# Fitting a two-helix minibinder to a response regulator domain

The target was a response regulatory domain-containing protein from Candidatus Thermoplasmatota, possibly a single domain of it: MDKRIMVVDDDPDILIAIRKIFEIEGFEVFTVDSGMDCIKELERGFKGIILMDIMMPFMDGWDTIEEILKRGLNKNVVISIITANGSPDNEKMKGLQSLIFDYIIKPFDIDQLISNVKDMIAM

The starting design was a 66-residue minibinder: YKFKEAVITVYEALARYSERARKKIEREGSLTENELAKLLDLIRWFARQIEKYIEEVKEAKRLGLN

Predicted complex (target, then binder):
């Protein structure tokens, strides 16, 4: 898989930080600030890694993943979720679990984040 | 990615977010629950990078490095 990552987070300062991290690691980085813009990039043909923050207004990360599945946009991407509550045992969105490579639990180490993304590339 | 740079990167994100949050409180009187959660996440993320840097400094001293 190409070193291409989309970061989905409504906070521009998080997007700046994560972009800086992954550009240093040699990734082509796309940042979007909403679930809807994530969907638009997928419809435009984005292929690669998605890091999805769950806590977004209006269309949260779970809503976004559900819409990705509903539109059939999940075939060329690998998705990991960034979350404060990393317990997949208690999730209410059981059908969506198969779309998620990993859960990155806040607060996370930057070296661990990079390692997780490198594992996603290896798929 | 070096631990020092990780601390600076996360500090910059926290500082930028905190300044926007302060202006919003002044203008609108409050932050939403989601905005507070994001602020807390950034504070925790910054603290985690400091912890990692402290661990690295301690390990370097144990091994005789700087």

The site on the target had an acidic side and a hydrophobic side. D9, D10, D11, D13 and D53 formed a negative cluster near K106. Beside it, I14, A17, I21, I24, P107, F108, I110 and I114 made a nonpolar surface, bordered by K20, E25, D109 and D111. The binder covered this site with two helices, directing R16, R20 and K38 toward the aspartates and W45 toward the nonpolar surface.

All structures and outcomes here were computed, with binding predicted from a model's score for the interface and never measured. Each step made one or more swaps in the working design, the best so far, and was compared with it.

## Step 1: F3A + A13L + L42M

Binder F3 grazed target D111, while binder A13 and L42 rested on target D13 and I14, respectively. The variant ranked worse and was set aside. It had no reliable pose. Leucine may have been too bulky so close to D13, although any of the swaps could have been responsible.

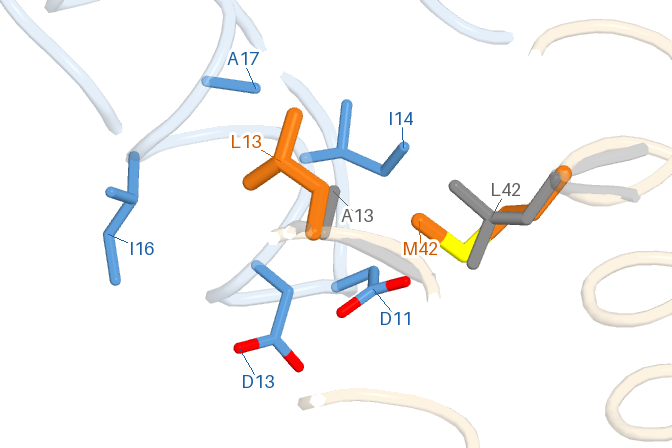
A13L and L42M laid onto the earlier pose near target D13 and I14, with old side chains gray, new ones orange and target residues blue. Dashes in these pictures mark polar contacts in a single prediction; the description keeps to bonds found in a majority of the models.

## Step 2: Y1F + Y17F + D41S

Binder Y1 lay on target I21, I24, I110 and I114. Binder Y17 touched target D11, and D41 formed a salt bridge with target K106. The swaps were predicted to be neutral and were not kept. F1 made no lasting contact, F17 and S41 only brushed the target, and binder K38 lost its bridges to target D9 and D53. The contacts did not explain why these losses cost so little.

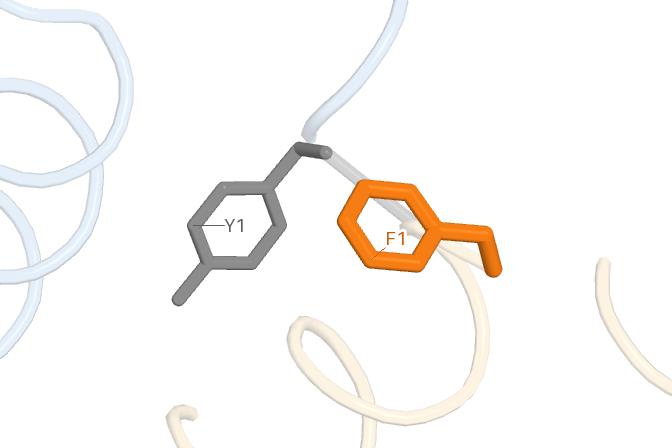
Y1F, with the old binder laid onto the new pose and no target residue close enough to draw.

## Step 3: Y17L + R20K

Next to binder Y17 on target D11, binder R20 bridged target D11 and D13 and touched P12. Computed binding went down, and the starting design stayed. No dependable pose emerged. Lysine kept the charge but may have lacked the reach of arginine's broad guanidinium group; losing the Y17 ring could also have mattered.

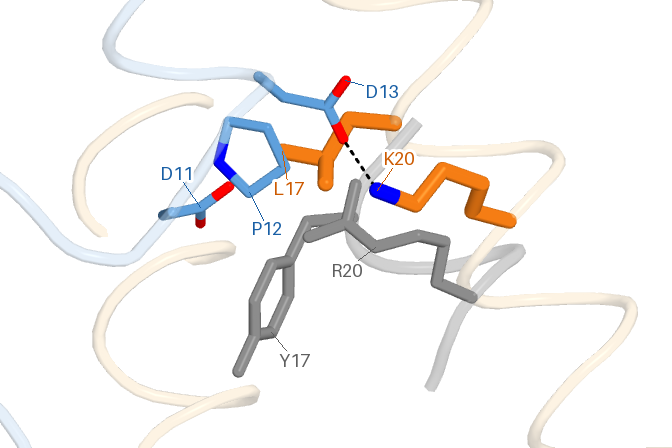
R20K and Y17L beside target D11, P12 and D13.

## Step 4: A6F + R16N

Binder A6 touched target I110. Binder R16 lay along target D13 and I16, binding both the carboxylate and the backbone of D13. The pair was inferior by the score and was dropped. The model could not place this binder with confidence, so neither the added ring nor the lost arginine could be singled out.

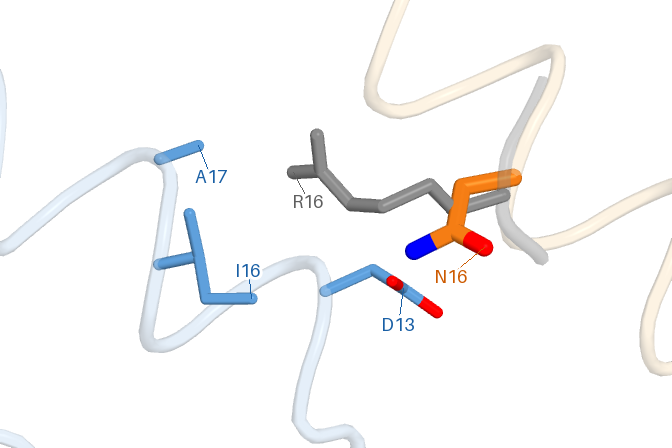
R16N laid onto the earlier pose near target D13, I16 and A17.

## Step 5: R20V

This swap changed only binder R20, the partner of target D11 and D13. The result was a predicted loss with an uncertain pose, and arginine was retained. Short, uncharged valine could form neither salt bridge, which suggested that this pairing helped to locate the binder's first helix.

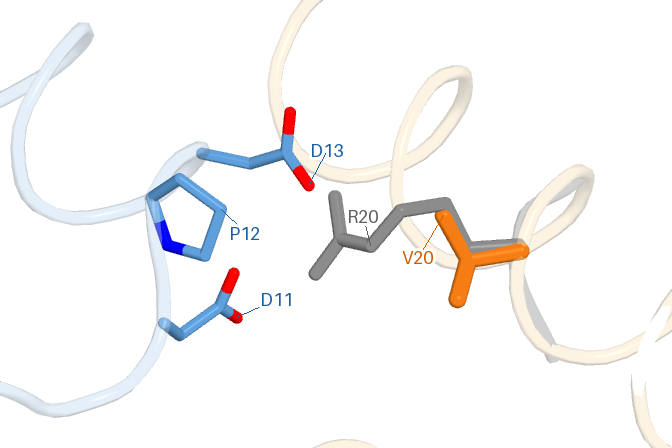
R20V laid onto the earlier pose near target D11, P12 and D13.

## Step 6: A6W

Binder A6 offered only a methyl group to target I110. With tryptophan there, the variant ranked better and became the working design. W6 spread over target I21, I24, I110 and I114, while binder Y1 gave up I21 and I110. The indole probably covered this hydrophobic patch more effectively from within a helix than Y1 had from the chain's end.

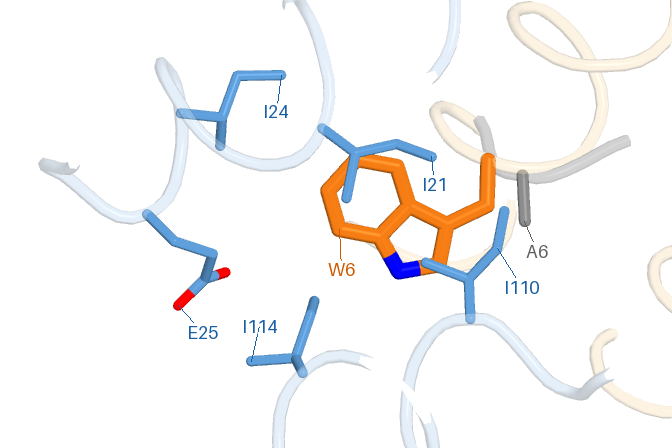
A6W among target I21, I24, E25, I110 and I114.

## Step 7: R20A + K38E + R44K

Binder R20 still bridged target D11 and D13. Binder K38 paired with target D9, touched D11 and lay near the like-charged K106, while R44 leaned on target P107. The combination was predicted to be deleterious and was discarded. The binder took a different pose, with A20 grazing target I24 and neither E38 nor K44 holding a contact. Removing one positive charge and reversing another plausibly spoiled the match to the acidic cluster.

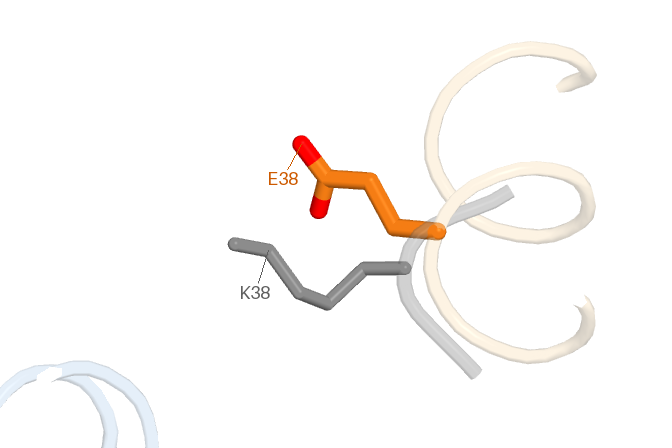
K38E, with the old binder laid onto the new pose and no target residue within drawing range.

## Step 8: F3K + R16W

Binder F3 sat against target D111, and binder R16 lay on target D13 and I16, with a salt bridge to D13. Computed binding fell sharply, so the A6W design remained. No credible pose was found. A rigid indole may have fitted poorly beside the aspartate, though the effect of F3K was not separated.

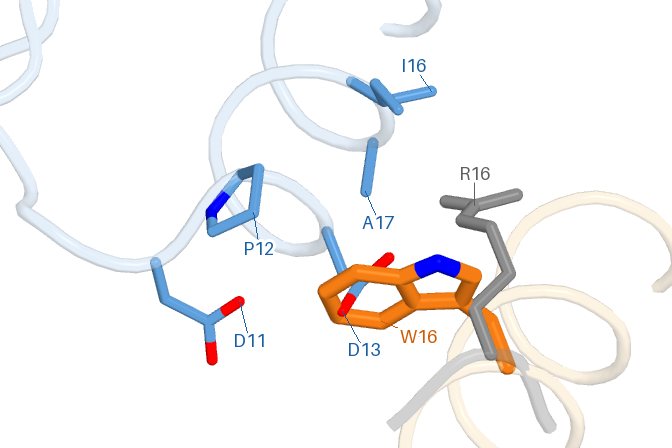
R16W laid onto the earlier pose near target D11, D13 and I16.

## Step 9: T9S + K38V + R48L

Binder T9 touched target A17, K20 and I21. Binder K38 paired with target D9, and R48 with target D109 while resting on P107. This variant ranked far worse and was rejected. Its placement was unresolved, but two basic partners of target aspartates had become hydrophobic, a likely cost on so acidic a surface.

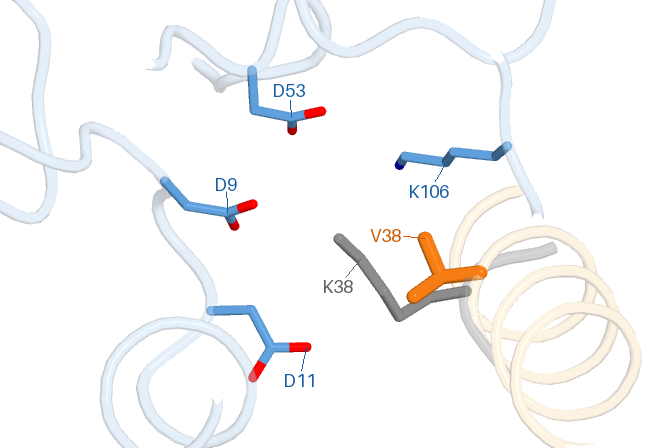
K38V laid onto the earlier pose near target D9, D11, D53 and K106.

## Step 10: F3M + D41N + R44M

Binder F3, D41 and R44 contacted target D111, K106 and P107, respectively, D41 through a salt bridge. The swaps brought a large predicted gain and were all carried forward.

The pose shifted. N41 settled against target P107 and F108 and hydrogen-bonded to the F108 backbone, M44 stayed on P107, and M3 had no steady partner. Binder V10 gained target I21 and N34 gained target M55, while W6 left target I110 and I114 and picked up K20. An amide can donate a hydrogen bond where a carboxylate cannot, and methionine suits a proline ring. Both may have helped, but no swap was tested alone.

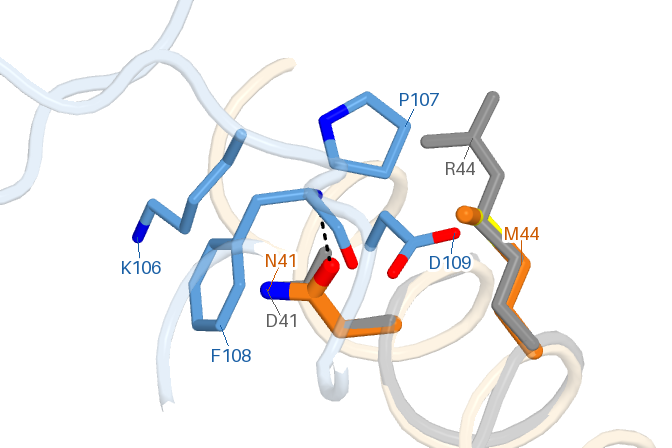
D41N and R44M near target K106, P107 and F108, with the old binder laid onto the new pose.

## Step 11: E5D + N34Q

Binder E5 brushed target K20, while N34 touched target M55 and hydrogen-bonded to K106. The variant was far inferior by the score and was not adopted. Neither new residue held a contact, and the pose moved, returning binder W6 to target I110 and taking V10 off I21. Each swap altered length by just one methylene, so exact reach may have mattered, perhaps most for the N34 hydrogen bond.

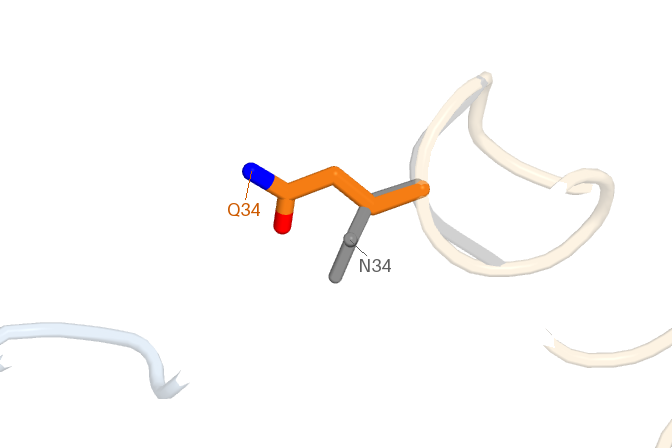
N34Q, with the old binder laid onto the new pose and no target residue near enough to show.

## Step 12: A13I + K52N

Binder A13 lay against target D13, and K52 now bridged target E25 and D111. A large predicted loss followed, leaving the working design unchanged. The pose was undetermined. As in step 1, a larger residue at binder position 13 may have crowded the target, but the loss of K52's charge was equally plausible as a cause.

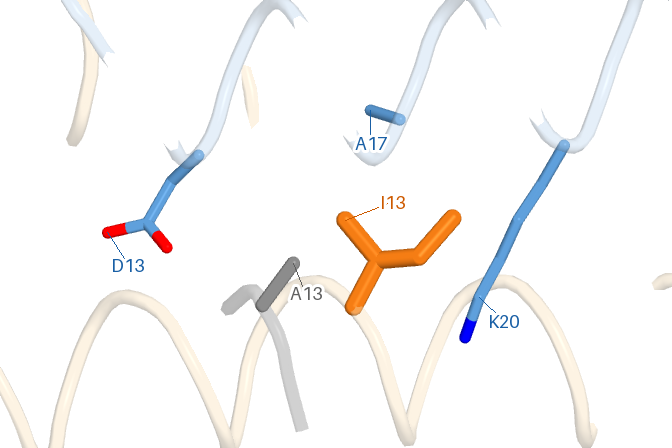
A13I beside target D13, A17 and K20.

## Step 13: W6A + Q49M

Binder W6 rested on target K20 and I24, and Q49 on target I21. Computed binding went up steeply, and this became the working design. A6 only skimmed K20 and I24, M49 lay on I21, and binder M3 reached I24. Methionine probably matched the isoleucine better than a polar amide had. The tryptophan that helped in step 6 had apparently become dispensable after the pose shifted, though the two effects were not separated.

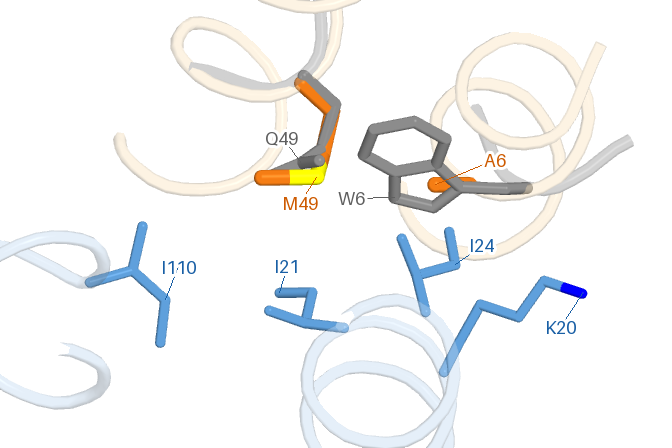
W6A and Q49M near target K20, I21, I24 and I110.

## Step 14: E5R + Y17M + R20D

Binder E5 now formed a salt bridge with target K20. Binder Y17 touched target D11, and R20 bridged target D11 and D13. The variant ranked worse and went no further. R5 hardly reached target K20, M17 moved to target I14, and binder D20 sat near the like-charged D13. New contacts from binder M44 and W45 to target F108 apparently could not offset the two charge reversals.

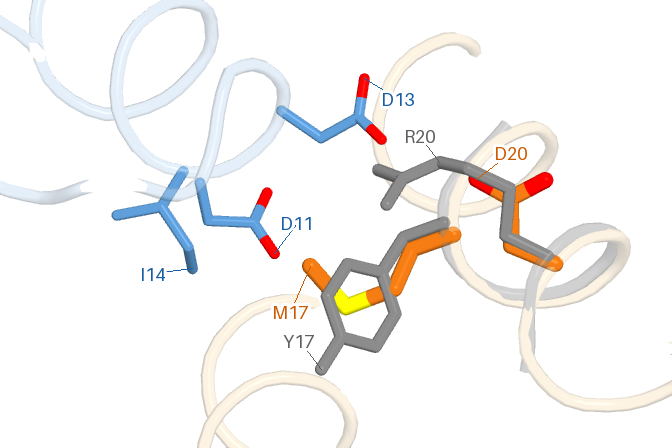
Y17M and R20D near target D11, D13 and I14.

## Step 15: E5W + L42W

Binder E5 paired with target K20, and L42 touched target I14. The swaps were predicted to be strongly deleterious, and neither was kept. W5 barely met K20. W42 spread across target D13, I14 and A17, but binder V10 lost target A17 and I21. The bulky ring may have displaced neighboring packing, adding to the cost of the lost salt bridge.

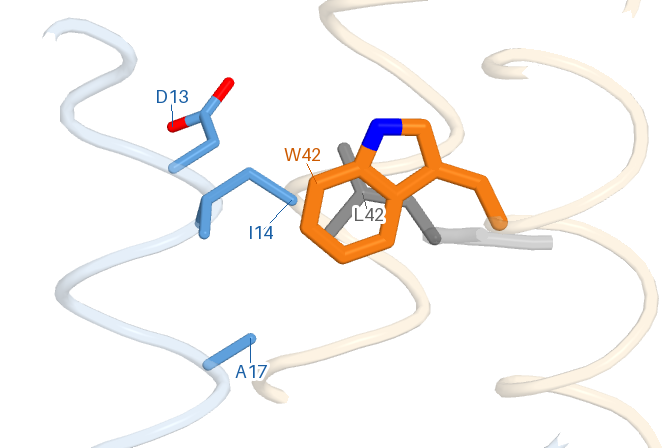
L42W against target D13, I14 and A17.

## Step 16: R16S + L40M + R48K

Binder R16 paired with target D13, L40 touched target P107, and R48 lay on target I110 while bridging D111. Computed binding was essentially unchanged, so the working design stood. S16 hydrogen-bonded to D13, and M40 and K48 preserved their predecessors' contacts. Arginine therefore seemed optional at binder position 16 in this pose, and its absence alone might not explain steps 4 and 8.

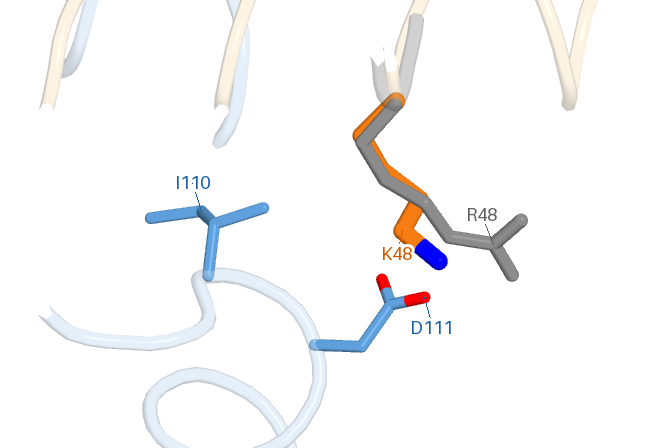
R48K beside target I110 and D111.

## The final design

The best design came from step 13. It carried F3M + D41N + R44M + Q49M, had a confidently predicted interface, and ranked far better than the start.

Its sequence was: YKMKEAVITVYEALARYSERARKKIEREGSLTENELAKLLNLIMWFARMIEKYIEEVKEAKRLGLN

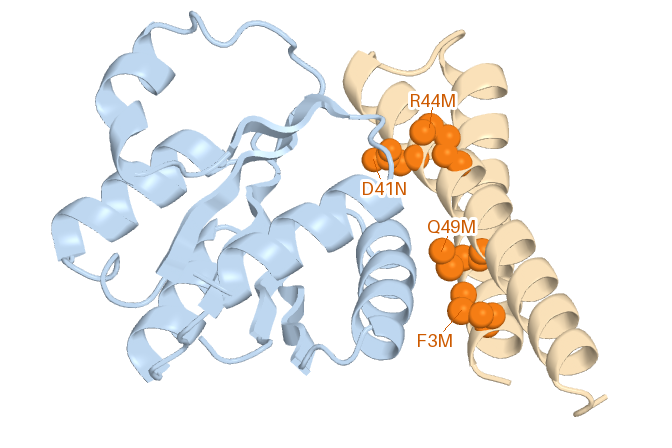
The final complex, with the target pale blue, the binder pale orange and side chains that differ from the start as orange spheres.

## What the predictions favored

The predictions favored positive charge facing the target's aspartates, with binder R20 at D11 and D13, and K38 at D9, D10 and D53. Every variant that replaced either residue ranked worse, although only R20V was tested alone. At the other end, binder R48 and K52 met target D111, and lysine appeared adequate at position 48.

Between these charges, the favored surface was nonpolar. Binder W45, never varied, covered target I14, A17, I18, I21, F108 and I110. It was supported by V10 and L42, and by methionines at 44 and 49 on target P107 and I21. Short amides supplied hydrogen bonds, from binder N41 to the target's F108 backbone and from N34 to its K106.

The combined swaps suggested avoiding acidic residues opposite the aspartate cluster, extra bulk at binder positions 13 and 42, tryptophan at 16 and a longer amide at 34. The value of a large hydrophobic residue appeared to depend on the pose: tryptophan at position 6 was an early predicted gain, yet the best design had alanine there.